Student: What is the target, and where does the binder sit on it?

Tutor: It is prophage pi2 protein 40, from Bacillales. The site is a largely hydrophobic surface formed by helices, with some polar and charged residues. The structures and binding effects here are model predictions, so experiments might show something different.

Student: The target sequence is: MIKTITIDGKDVVFKSTAATPIRYKMQFGSEFFTDVLKLNKVITTISSVEDKNNLDLDVLTQIDFDMFYNIIWVFAKNADKSISDPITWLDSFDEFPIFDILNELMDLLLHTLGNSKKK

The starting design, a 66-residue minibinder, is: MTMEEIREFFREGERAAERAGSMRDLKRSAARIARRIRGTRDPHAEFVIVLLILNMLILYLQKISQ

Computed backbone of the complex, before any changes:
Amino acid sequence: MIKTITIDGKDVVFKSTAATPIRYKMQFGSEFFTDVLKLNKVITTISSVEDKNNLDLDVLTQIDFDMFYNIIWVFAKNADKSISDPITWLDSFDEFPIFDILNELMDLLLHTLGNSKKK
Amino acid sequence: MTMEEIREFFREGERAAERAGSMRDLKRSAARIARRIRGTRDPHAEFVIVLLILNMLILYLQKISQ
Repeated sequence: MIKTITIDGKDVVFKSTAATPIRYKMQFGSEFFTDVLKLNKVITTISSVEDKNNLDLDVLTQIDFDMFYNIIWVFAKNADKSISDPITWLDSFDEFPIFDILNELMDLLLHTLGNSKKK
Repeated sequence: MTMEEIREFFREGERAAERAGSMRDLKRSAARIARRIRGTRDPHAEFVIVLLILNMLILYLQKISQ
């Protein structure tokens, strides 16, 4: 499954393949599906805020954004093997709206699960 | 669950996020859908629930920011 998203005025291609969990583990040292499940803590933290205006520094410091960046990068690397390591690649963007990008990648996340459900 | 059943849960979640009048309303809708997903006893149910709730939360936050 392949998808193109415009980020910071650039068209970035993302791909889900059978290699997704392995590439993630080789790059980040942790298991892909286990890390996605840890997003439940982020969900709990954000959903505990009654008013969007009460998202303060204390709440934001509880969120581990690294997993979001790592998930996004692995799909970009699947599509374009020439992109650099995660930090260098992220440096190429002036604006990187993490939640909007992750929302657009939901189908790729589900496709990755579908690959793991084979027989 | 088949992938089509999972996509249908996601469409249901998206409609619920669009209609939600508050965070409490959103959480209630998410819990209802999550219970149905758990009821399938699929070994990947928790993975699907995490993604569903995250998707609903992002859509709701985008809506109220307009």

How do they meet?

Tutor: Mostly through binder helix 3, which lies against target residues including V36, I43, F99 and M106. Binder helix 1 covers target L110, helix 2 meets target S47, and the loop before helix 3 reaches target L113 and K117.

Student: Each candidate is compared with the current lead, initially the starting design. What does L54F do?

Tutor: Binder L54, in helix 3, rests against target I43 and M106. Predicted affinity rises with phenylalanine, and this candidate becomes the current lead. The ring keeps I43 and exchanges M106 for target L39, F99, L102 and N103. Elsewhere, binder F10 picks up target M106, and binder F47 reaches target L37. The larger side chain probably fills a hydrophobic hollow that leucine only partly occupies.

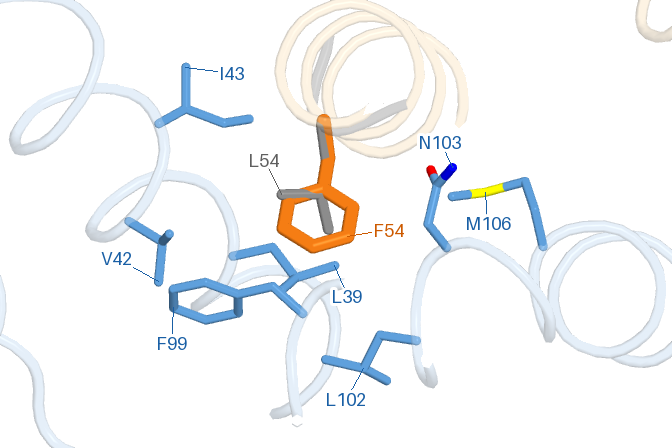
Binder L54F, with the old side chain gray, the new one orange and target residues blue, including L39, I43, F99 and L102. Throughout, dashed lines are the polar contacts of just the one model drawn; a bond that most other predictions lack is treated as absent in the text.

Student: What about L61M, farther along that helix?

Tutor: Binder L61 only grazes target I46. The replacement is disfavored by the calculation, so leucine stays. Methionine brushes target I46 and L55 without settling against either, while binder L57 gains target I43. These contacts don't explain the decline.

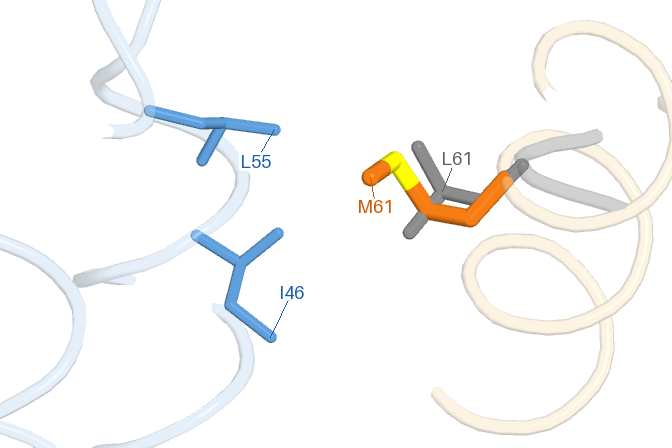
Binder L61M beside target I46 and L55.

Student: How does H44N fare?

Tutor: Binder H44, in the loop, leans on target L113. The candidate scores below the current lead and is set aside. Asparagine touches target L113 and K117, and binder L57 again gains target I43. Perhaps the histidine ring covers this spot better than a small amide does. Touching more residues need not mean fitting better.

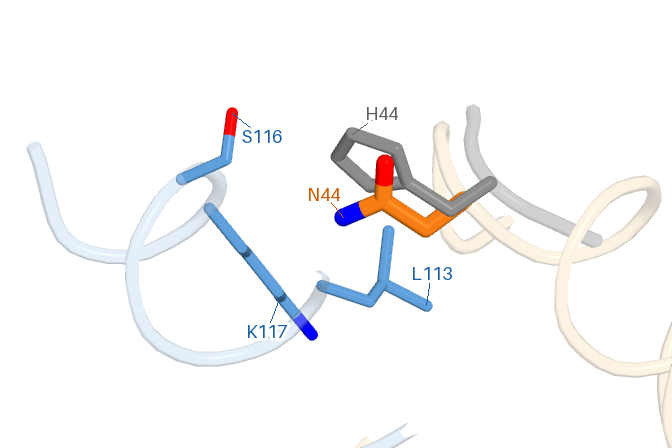
Binder H44N with target L113, S116 and K117.

Student: And Q62R?

Tutor: Binder Q62, near the end of helix 3, hydrogen-bonds to target D100. Arginine is predicted to be harmless but brings no clear gain, so glutamine remains. The hydrogen bond becomes a salt bridge with D100. The added attraction may be offset by the cost of pulling charges away from water and restraining a long side chain.

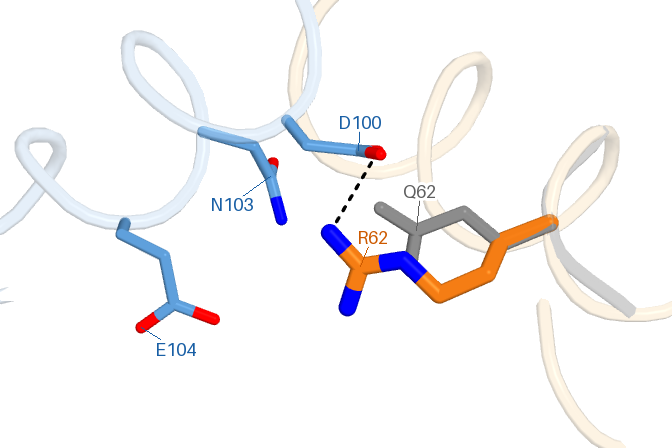
Binder Q62R near target D100, N103 and E104.

Student: What happens with E46L?

Tutor: Binder E46, early in helix 3, has only a glancing contact with target L37. Predicted affinity falls sharply, and the replacement is dropped. The candidate cannot be placed reliably on the target, so its contacts are unknown. Glutamate might help the binder itself, since a negative charge often stabilizes the beginning of a helix, but that is conjecture.

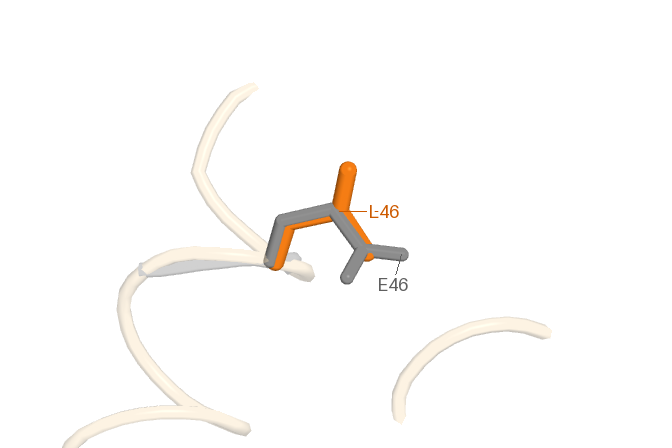
Binder E46L laid onto the current lead's pose, with no target residue near enough to draw.

Student: What does the calculation make of L57M?

Tutor: Binder L57, in helix 3, sits against target I46. Methionine is computed to be unfavorable, so leucine is kept. The new side chain reaches target I43 as well as I46, but it is more flexible, and holding it still may cost more than the extra contact returns.

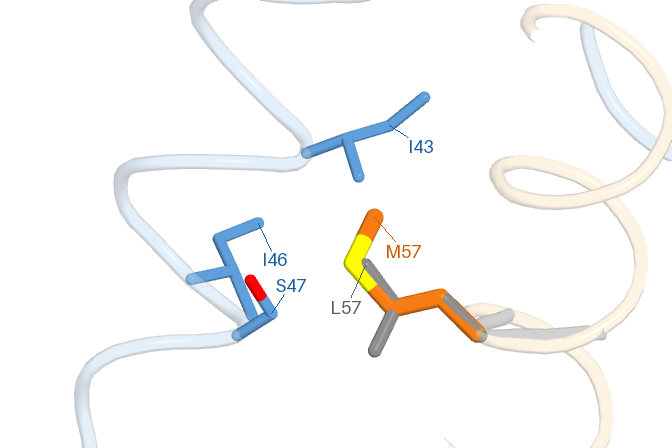
Binder L57M alongside target I43, I46 and S47.

Student: And V48M?

Tutor: Binder V48, also in helix 3, just skims target L113. This candidate scores below the current lead and is not kept. No dependable arrangement of the complex emerges, leaving the cause uncertain. A longer side chain could crowd its neighbors within the binder or at the interface.

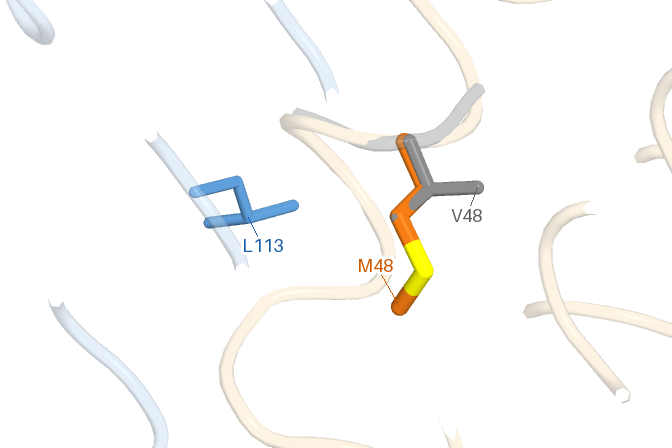
Binder V48M next to target L113.

Student: What comes of F54Y?

Tutor: Binder F54 nestles among target L39, I43, F99, L102 and N103. Tyrosine is strongly disfavored by the calculation, and phenylalanine stays. There is no trustworthy pose to inspect, but the only chemical difference is a hydroxyl at the ring's tip. In these mostly nonpolar surroundings, it plausibly lacks room or a hydrogen-bond partner.

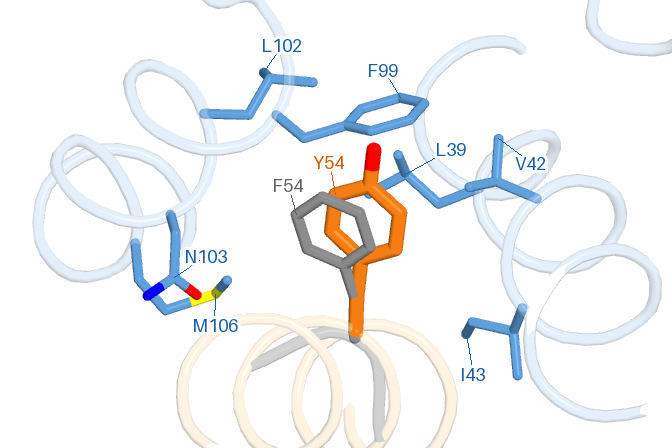
Binder F54Y laid onto the current lead's pose, among target residues including L39, I43, F99 and L102.

Student: How about F47Y?

Tutor: Binder F47, in helix 3, contacts target F33, V36, L37 and L113. The replacement is predicted to be helpful and joins L54F in the current lead. Tyrosine keeps F33, V36 and L113, trades L37 for target L109, and hydrogen-bonds to the L109 backbone. Contacts also form between binder I6 and target L110, and between binder L57 and target I43. The likely difference from position 54 is that this hydroxyl finds a partner, compensating for the water it gives up.

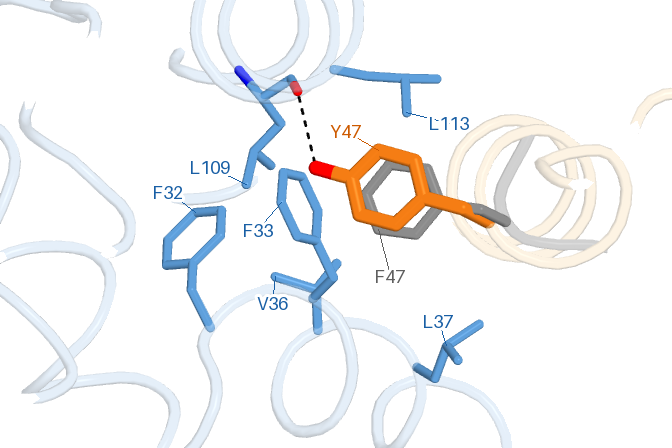
Binder F47Y with target residues including F33, V36, L109 and L113.

Student: What does V50Y do?

Tutor: Binder V50, in helix 3, lies against target L37, L39 and N40. Predicted affinity falls steeply, so valine is retained. The binder's placement becomes too uncertain to read contacts from. Valine already reaches the target here, so a much larger ring probably prevents the helix from seating.

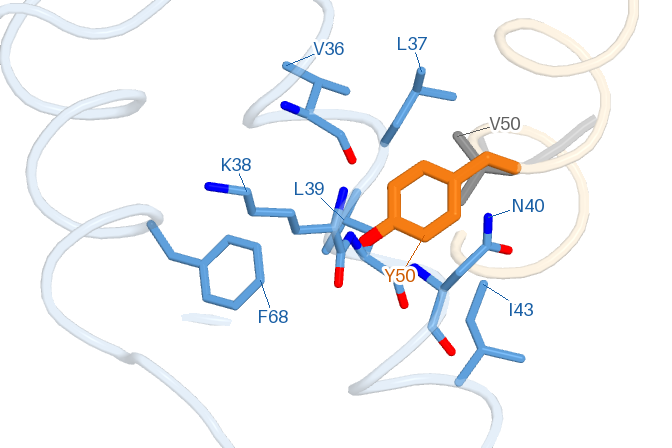
Binder V50Y laid onto the current lead's pose, near target residues including L37, L39 and N40.

Student: And F54W?

Tutor: Binder F54 still touches target L39, I43, F99, L102 and N103. Tryptophan is computed to be unfavorable and is not adopted. It reaches target V42 and F68 but leaves N103. Binder N55 and Q62 lose their hydrogen bonds to target N103 and D100, respectively, and binder I6 loses target L110. The bulkier ring seems to fit only by shifting the binder at the expense of other contacts.

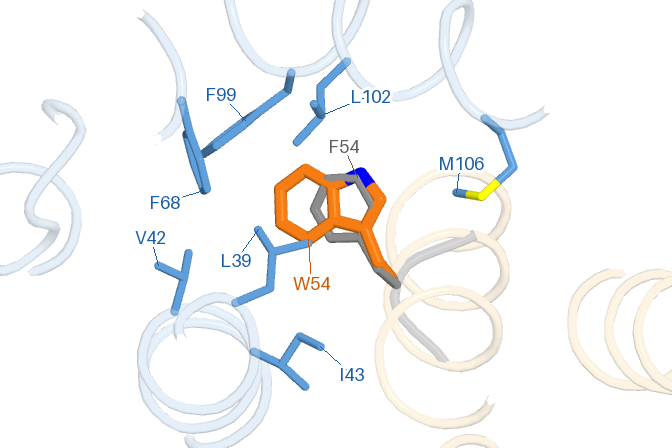
Binder F54W amid target residues including L39, V42, F68 and F99.

Student: How does L51M compare?

Tutor: Binder L51, in helix 3, is surrounded by target V36, M106, L109 and L110. The candidate scores far below the current lead and is discarded. It yields no reliable model of the complex. Both side chains are hydrophobic and similar in size, which suggests that leucine's branched shape matters here.

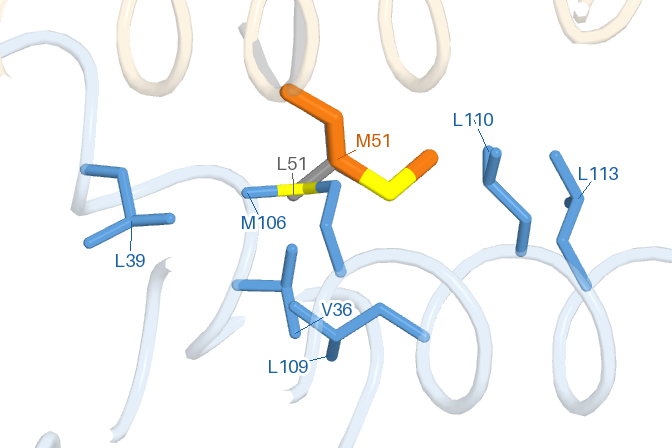
Binder L51M with target residues including V36, M106, L109 and L110.

Student: What about I64V?

Tutor: Binder I64, at the far end of helix 3, has no consistent target contact in the current lead. Predicted affinity is essentially unchanged, and isoleucine stays. Valine touches target K52, but this peripheral contact apparently adds little.

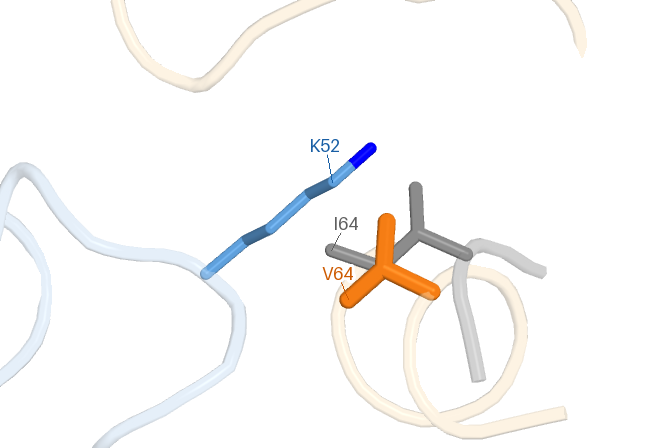
Binder I64V beside target K52.

Student: In helix 1, what is the effect of I6Y?

Tutor: Binder I6 rests on target L110. Tyrosine is predicted to be harmful, so the current lead stands. The ring keeps L110, adds target L113 and hydrogen-bonds to target K117. Meanwhile, binder F54 and N55 gain target M106, but F54 loses target N103 and binder L57 loses target I43. The local gains may come at the price of a poorer seat for helix 3.

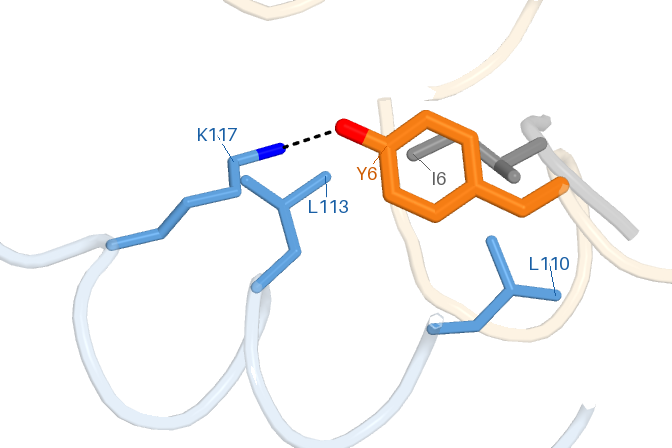
Binder I6Y near target L110, L113 and K117.

Student: And I53K?

Tutor: Binder I53, in helix 3, lies against target I43. Lysine is favored by the calculation and is carried forward with L54F and F47Y. It still touches I43 and makes no new salt bridge, so the contacts don't account for the gain. Possibly its carbon chain preserves the packing while its charged tip suits the surrounding water.

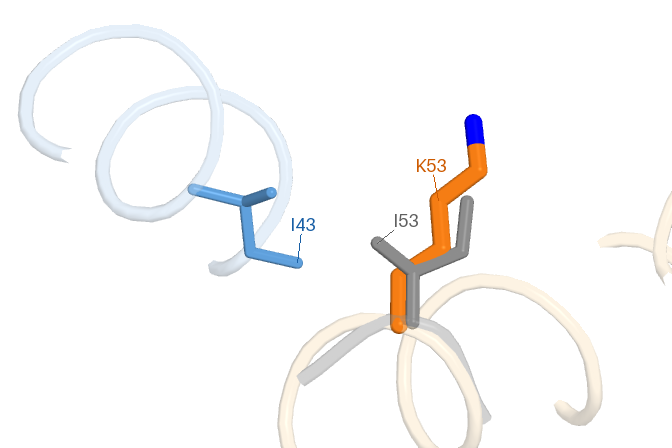
Binder I53K next to target I43.

Student: What does I64V do with K53 in place?

Tutor: Binder I64 still makes no lasting contact with the target. The candidate scores about level with the current lead, which is retained. Valine finds no steady partner either, so removing a methyl group here probably matters little.

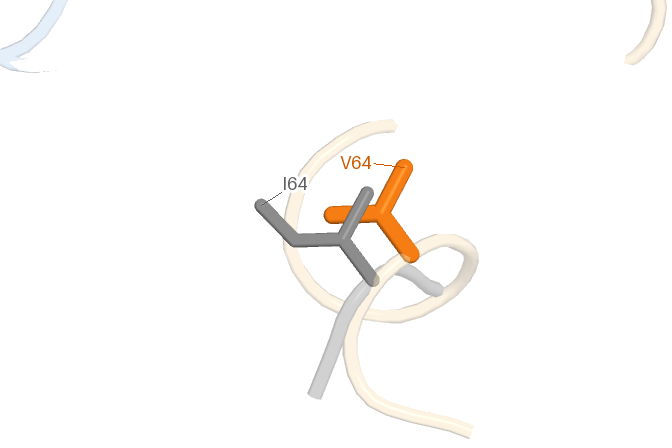
Binder I64V, with no target residue close enough to show.

Student: Which design comes out best overall?

Tutor: The one carrying F47Y, I53K and L54F. It scores far above the starting design, and its interface is predicted with confidence. Its sequence is: MTMEEIREFFREGERAAERAGSMRDLKRSAARIARRIRGTRDPHAEYVIVLLKFNMLILYLQKISQ

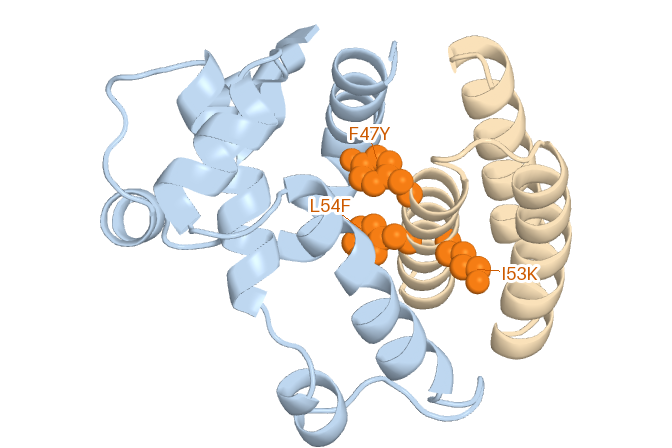
The whole final complex, with the target pale blue, the binder pale orange and the side chains changed from the start as orange spheres.

Student: So what does this target want from a binder?

Tutor: The predictions favor a closely fitted hydrophobic face on helix 3. At binder position 54, phenylalanine suits the hollow around target L39, I43, F99 and L102 better than leucine, tryptophan or tyrosine. At position 47 they favor tyrosine, whose hydroxyl can reach the backbone of target L109. Between those rings they prefer a small valine at 50 and a branched leucine at 51, and lysine over isoleucine at 53.

Around that core, binder L57 covers target I43 and I46, binder I58 meets target F99, and binder M3, I6 and F10 gather on target L110. Binder N55 and Q62 supply hydrogen bonds to target N103 and D100, and a salt bridge from position 62 offers no computed advantage.

On the binder, the predictions argue against tyrosine at 6 or 50, asparagine at 44, and methionine at 48, 51, 57 or 61. They also favor keeping E46 over leucine, although it hardly meets the target. Throughout, they appear to reward side chains that fit without unsettling the rest of the interface more than those that simply add contacts.